Sequence variants of a minibinder against Xenopus laevis Tim10-B

The target is mitochondrial import inner membrane translocase subunit Tim10-B from Xenopus laevis. Its binding site is a helical surface where methionines, leucines and aromatic side chains lie among charged residues. All structures and binding effects described here are computed rather than measured.

Target sequence: MDPLKAQQLAAELEVEMMADMYNRMTGACHKKCVPPHYKEAELSKGESVCLDRCVSKYLDIHERMGKKLTELSLQDEELMKKMQQGVTST

Starting 64-residue, three-helix binder: PPPLSSRSARFRAIFLSLLRFAKEHGPAAVGRLLDALERLTGRFMDGEDVDDDEIRRNVRRFLQ

Computed backbone of the complex, before any changes:
């Protein structure tokens, strides 16, 4: 396989994943903060405050998720070291 | 203060964590992880206190 082609496909997947994350965040906050029946394009002050708070909370819990992903990956590396060191012992 | 740039940096850090996960489990697993967290995320955005142990349990099942 052409390595330049593989690099381009990986970059396209990264863009796709980033867009998916962004769309999930904006969709979730839109549902919570903006009534489905509104006719005006202008957001109220209350809707804007709600959206700002919603985005902040969304980022907060997903940052905490990312930290747990990193912590659990480090635990797996530590376990691998112990398995290698303990091959000949009980 | 640049709140949009701060949010962009936070979003990018989260995204990089998910890219590492996707390299190990495949990109479709990212969607499933985010789906599994969706209910917990909704509870947190509604004002419920969500502790780190509950987040860890939800994340762990996708690593093991």
């Amino acid at each position: 396989m052409d390595p330049l082609k593989a690099q381009q496909l990986a970059a396209e997947l990264e863009v796709e994943m980033m867009a998916d994350m962004y769309n999930r965040m904006t969709g979730a906050c839109h549902k919570k903060c903006v009534p489905p029946h509104y006719k005006e394009a202008e957001l109220s002050k209350g809707e804007s405050v709600c959206l700002d708070r919603c985005v902040s909370k969304y980022l907060d819990i997903h940052e905490r998720m990312g930290k747990k992903l990193t912590e659990l990956s480090l635990q797996d590396e530590e376990l691998m070291k112990k398995m290698q060191q303990g091959v000949t012992s009980t | 203060p640049p709140p949009l740039s701060s949010r962009s940096a936070r979003f990018r850090a989260i995204f990089l964590s998910l890219l590492r996960f996707a390299k190990e489990h495949g990109p479709a697993a990212v969607g499933r992880l985010l789906d599994a967290l969706e209910r917990l995320t909704g509870r947190f955005m509604d004002g419920e206190d969500v502790d780190d142990d509950e987040i860890r349990r939800n994340v762990r099942r996708f690593l093991q």

In round 1, the model expects binding to hold with p.Asp52Glu. In binder helix 3, either acid forms salt bridges with target Arg64 and Lys68, suggesting that the extra side-chain length matters little. The edit is not kept.

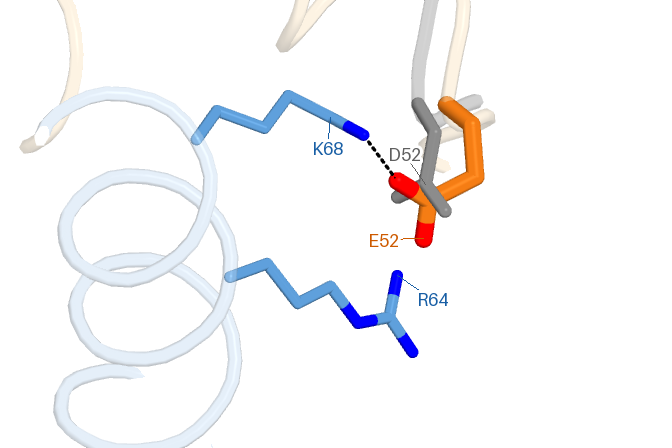
Binder p.Asp52Glu near target Arg64 and Lys68, with the old side chain gray, the new one orange and target residues blue. Only one of the repeated predictions is pictured each time, with dashes for its possible hydrogen bonds; the text follows the consensus of the predictions, so the two can differ.

In round 2, calculations indicate that p.Asp35Arg is neutral toward complex formation. This helix 2 position loses its salt bridge to target Arg24, but binder Glu38 forms one instead, which may compensate. The starting design stays.

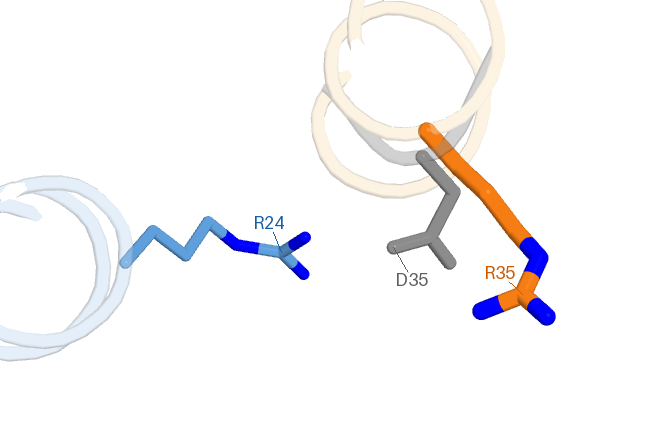
Binder p.Asp35Arg with target Arg24.

Once p.Arg7Asn/p.Phe44Ile/p.Met45Asp is introduced in round 3, the predicted interaction weakens. Beforehand, binder Arg7 in helix 1 pairs with target Asp52. In helix 2, binder Phe44 rests on target Lys57, Asp60 and Ile61, and binder Met45 on target Lys32, Cys54 and Tyr58. The variant cannot be placed reliably and is dropped. A charge at the packed methionine position could be costly, but no edit can be singled out.

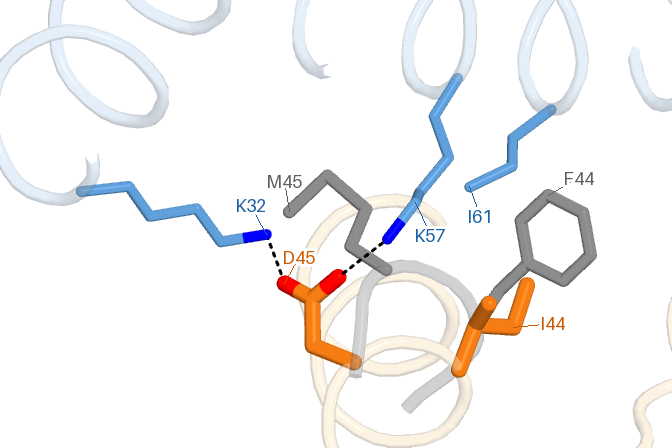
Binder p.Phe44Ile/p.Met45Asp with target Lys32, Lys57 and Ile61.

The p.Asp52Arg variant of round 4 is expected to bind more weakly than the best design so far and is set aside. Its placement is uncertain, so new contacts cannot be read. Since glutamate is tolerated here, repulsion from target Arg64 and Lys68 is a plausible cause.

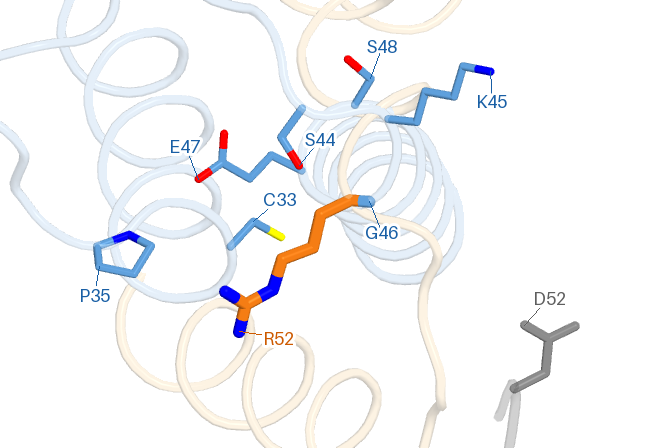
Binder p.Asp52Arg, with the old binder overlaid on the new pose, and target Cys33, Pro35 and Ser44 to Ser48.

With p.Ile14Ala/p.Ser17Ile/p.Gly42Ala in round 5, we see steady predicted binding. In helix 1, binder Ile14 touches target Met21, Leu59, His62 and Glu63, whereas alanine keeps only the histidine, adding a backbone hydrogen bond. Binder Ile17 lies against target Gly66 as the serine does, and binder Ala42 in helix 2 meets target Lys32. Gains and losses may cancel, and the set is not kept.

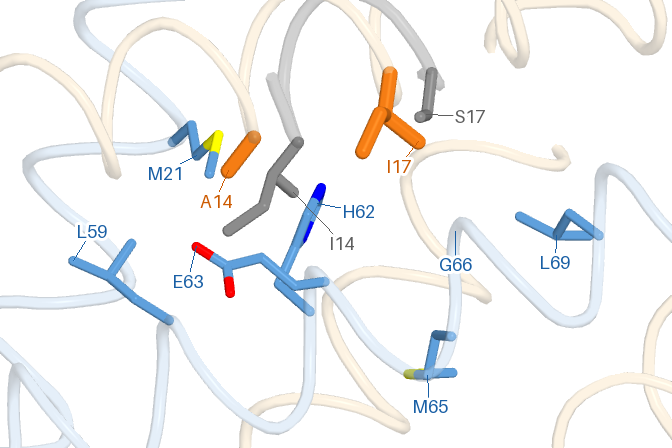
Binder p.Ile14Ala/p.Ser17Ile with target Met21, Leu59, His62, Glu63 and Gly66.

For p.Gly47Thr in round 6, the model expects binding to fall. This binder loop residue goes from grazing target Lys57 to making a backbone hydrogen bond with it, which does not explain the decline. The loop may need the backbone freedom of glycine, which is retained.

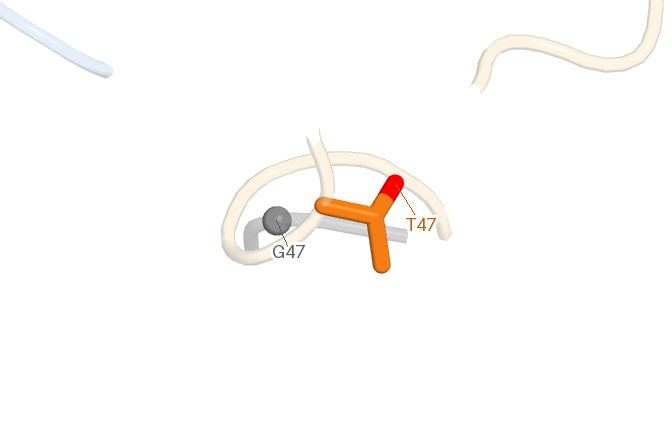
The p.Gly47Thr edit in the binder.

In round 7, calculations indicate that p.Leu33Met/p.Leu37Val favors complex formation. Both helix 2 leucines originally touch target Met65. Binder Met33 keeps that contact but leaves target Leu69, while binder Val37 lies against target Tyr58 and His62. Binder Glu38 also reaches target Ala28, and binder Phe44 and Met45 reach target Arg53, suggesting that the whole helix seats better. The pair is carried forward.

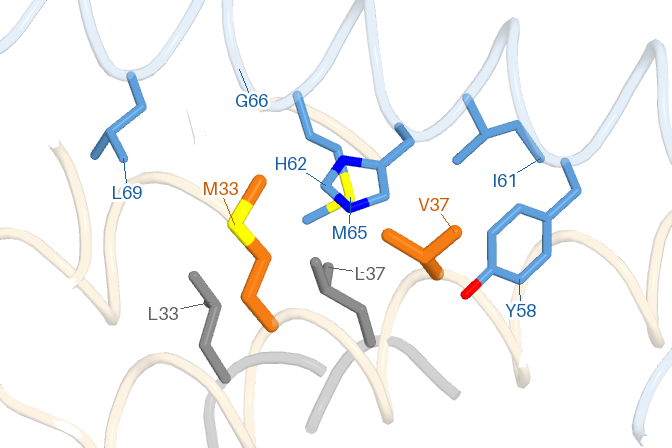
Binder p.Leu33Met/p.Leu37Val with target Tyr58, His62, Met65 and Leu69.

Once p.Arg56Glu is introduced in round 8, the modelled interaction strengthens slightly. In the best design so far, this helix 3 arginine has no stable partner, whereas glutamate lies against target Lys68. An acid probably suits that positively charged neighbor better, and the edit is kept.

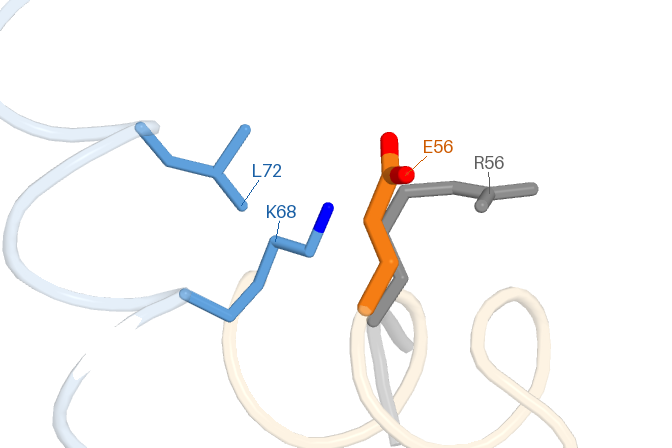
Binder p.Arg56Glu with target Lys68 and Leu72.

The p.Ile14Ala variant of round 9 is expected to bind slightly more strongly than the best design so far. Alanine again keeps only target His62 among the isoleucine's partners, while binder Arg10 gains a hydrogen bond to target Ser56. A smaller side chain may let helix 1 settle more comfortably despite making less contact itself. The edit is carried forward.

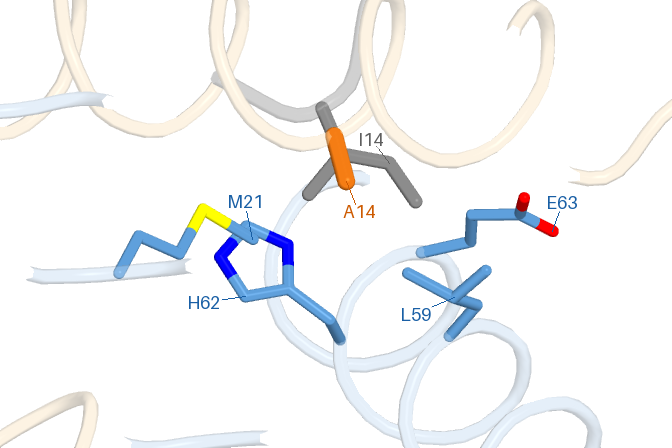
Binder p.Ile14Ala with target Met21, Leu59, His62 and Glu63.

If we introduce p.Arg7Pro/p.Val30Ala in round 10, computed binding stays steady. Binder Arg7 pairs with target Asp52 and touches target Val55, while proline only brushes target Leu59. Binder position 30, in helix 2, has no lasting contact in either form. The salt bridge appears dispensable in this setting, but the pair is not adopted.

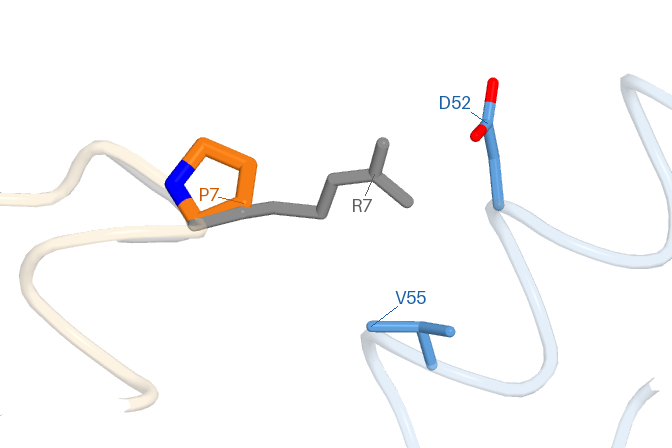
Binder p.Arg7Pro with target Asp52 and Val55.

For p.Glu24Arg/p.Phe62Ile in round 11, the model expects binding to rise slightly. Binder position 24 in helix 1, previously unpaired, forms a salt bridge with target Glu77. Binder position 62 in helix 3 only skims target Met65 before and after, and binder Met33 gains contact with target Leu69. Either charge pairing or repacking could contribute, and both edits are kept.

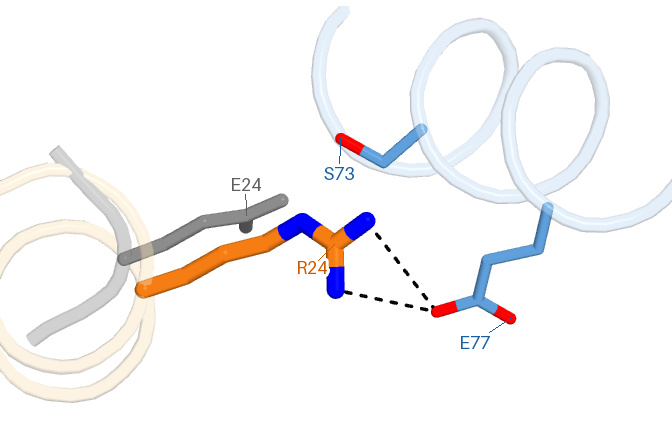
Binder p.Glu24Arg with target Ser73 and Glu77.

In round 12, calculations indicate that the reversion p.Arg24Glu is roughly neutral toward complex formation. The salt bridge to target Glu77 disappears, so it is unlikely to account for the preceding gain alone. The binder keeps Arg24.

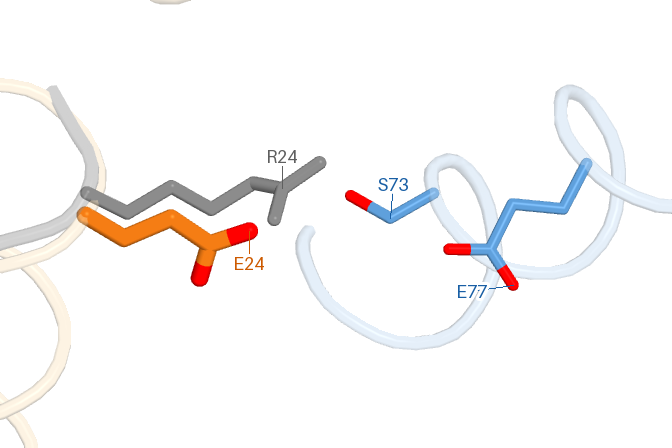
Binder p.Arg24Glu with target Ser73 and Glu77.

Once p.Val37Leu is introduced in round 13, the predicted interaction persists essentially unaltered. Leucine retains target Tyr58 and His62 and adds target Ile61 and Met65, while some helix 1 contacts are exchanged for others. Either aliphatic residue seems to fit, arguing against valine as the sole source of the round 7 gain. Valine stays.

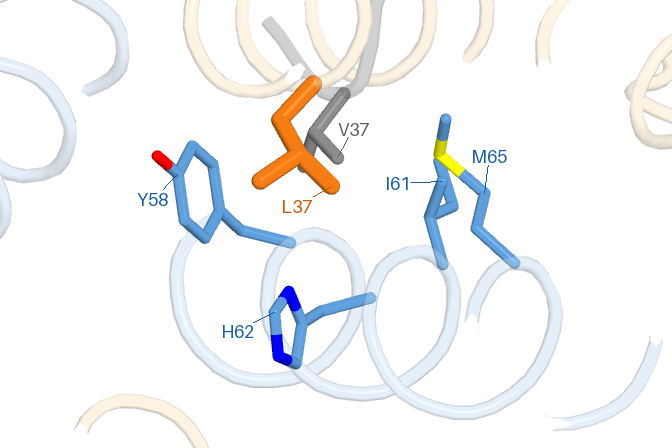
Binder p.Val37Leu with target Tyr58, Ile61, His62 and Met65.

The p.Phe15Val/p.Leu34Glu variant of round 14 is expected to bind on par with the best design so far. In helix 1, binder Val15 loses target Glu14 but still covers target Met17, Met18 and Met21. In helix 2, binder Glu34 remains against target Arg24 and adds hydrogen bonds to target Tyr58 and His62. Preserved methionine packing may explain the tolerance. Neither edit is kept.

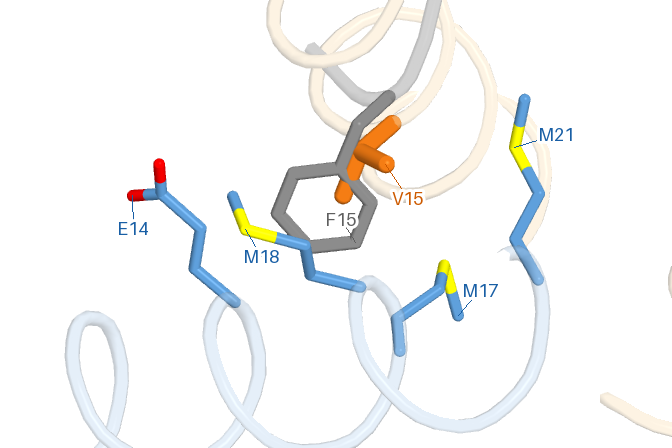
Binder p.Phe15Val with target Glu14, Met17, Met18 and Met21.

With p.Phe11Gly/p.Leu34Asp in round 15, we see looser predicted binding. Binder Phe11 in helix 1 nestles among target Met18, Met21, Tyr22, Met25 and Leu59, a hydrophobic patch that glycine all but vacates. Binder Asp34 gains a salt bridge to target Arg24 but sits near the like charge of target Asp20. Lost packing, a less stable helix and repulsion could each contribute, and the pair is dropped.

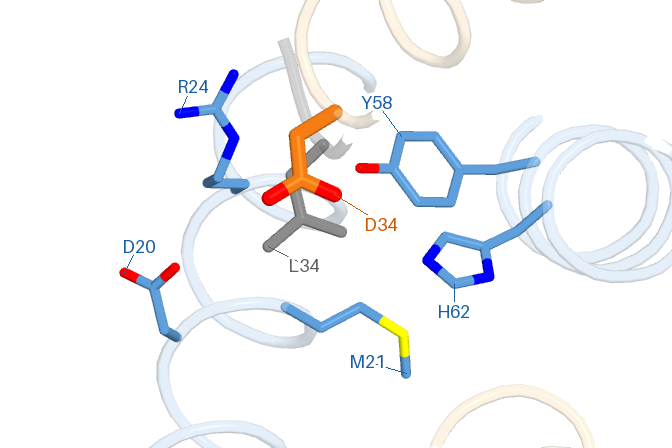
Binder p.Leu34Asp with target Asp20, Met21, Arg24, Tyr58 and His62.

For p.Val30Ala/p.Phe44Ala/p.Val59Ala in round 16, the model expects binding to rise slightly. Binder position 30 loses a marginal contact with target Met17, and binder position 44 largely withdraws from target Arg53 and Lys57. In helix 3, binder Ala59 keeps target Lys68 and Leu69 but releases target Met65, which binder Val37 now reaches. Binder Thr41 and Met45 meet target Lys57, so reduced bulk may let neighbors approach. The edits are kept together, their separate effects unresolved.

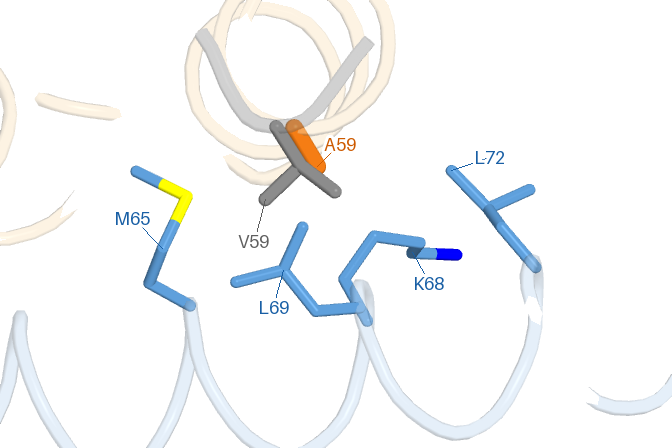
Binder p.Val59Ala with target Met65, Lys68, Leu69 and Leu72.

The best design overall is p.Ile14Ala/p.Glu24Arg/p.Val30Ala/p.Leu33Met/p.Leu37Val/p.Phe44Ala/p.Arg56Glu/p.Val59Ala/p.Phe62Ile. It ranks far above the start in predicted binding, and its interface is modelled with confidence.

Final binder sequence: PPPLSSRSARFRAAFLSLLRFAKRHGPAAAGRMLDAVERLTGRAMDGEDVDDDEIERNARRILQ

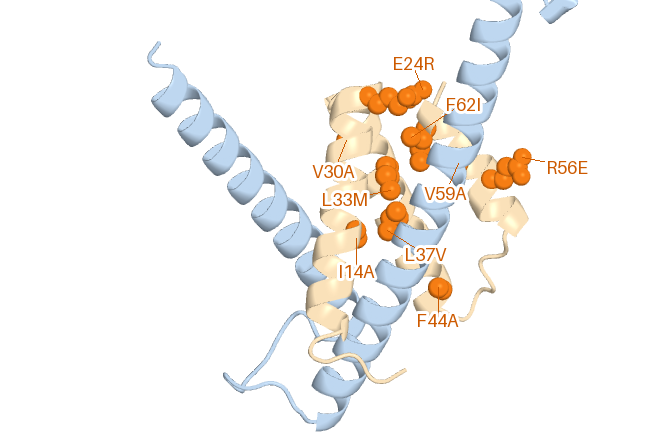
The final complex, with the target pale blue, the binder pale orange and side chains that differ from the start as orange spheres.

The predictions favor a hydrophobic binder face spanning all three helices. Binder Phe11, Phe15 and Leu18 cover the patch around target Met21, with valine tolerated at binder position 15. Binder Met33 and a valine or leucine at 37 cover target Tyr58, His62 and Met65, while binder Ile62 and Leu63 meet target Leu69. More bulk is not always preferred: alanine is slightly favored at binder position 14 and, as a group, at 30, 44 and 59.

Around this face, the predictions favor acids at binder positions 52 and 56, opposite target Arg64 and Lys68. The salt bridges of binder Arg7, Arg24 and Asp35 appear more negotiable. The binder changes to avoid are arginine at 52, threonine in place of the loop's Gly47 and, on evidence from combined edits only, removing the Phe11 ring alongside aspartate at 34, or placing aspartate at 45 alongside asparagine at 7 and isoleucine at 44.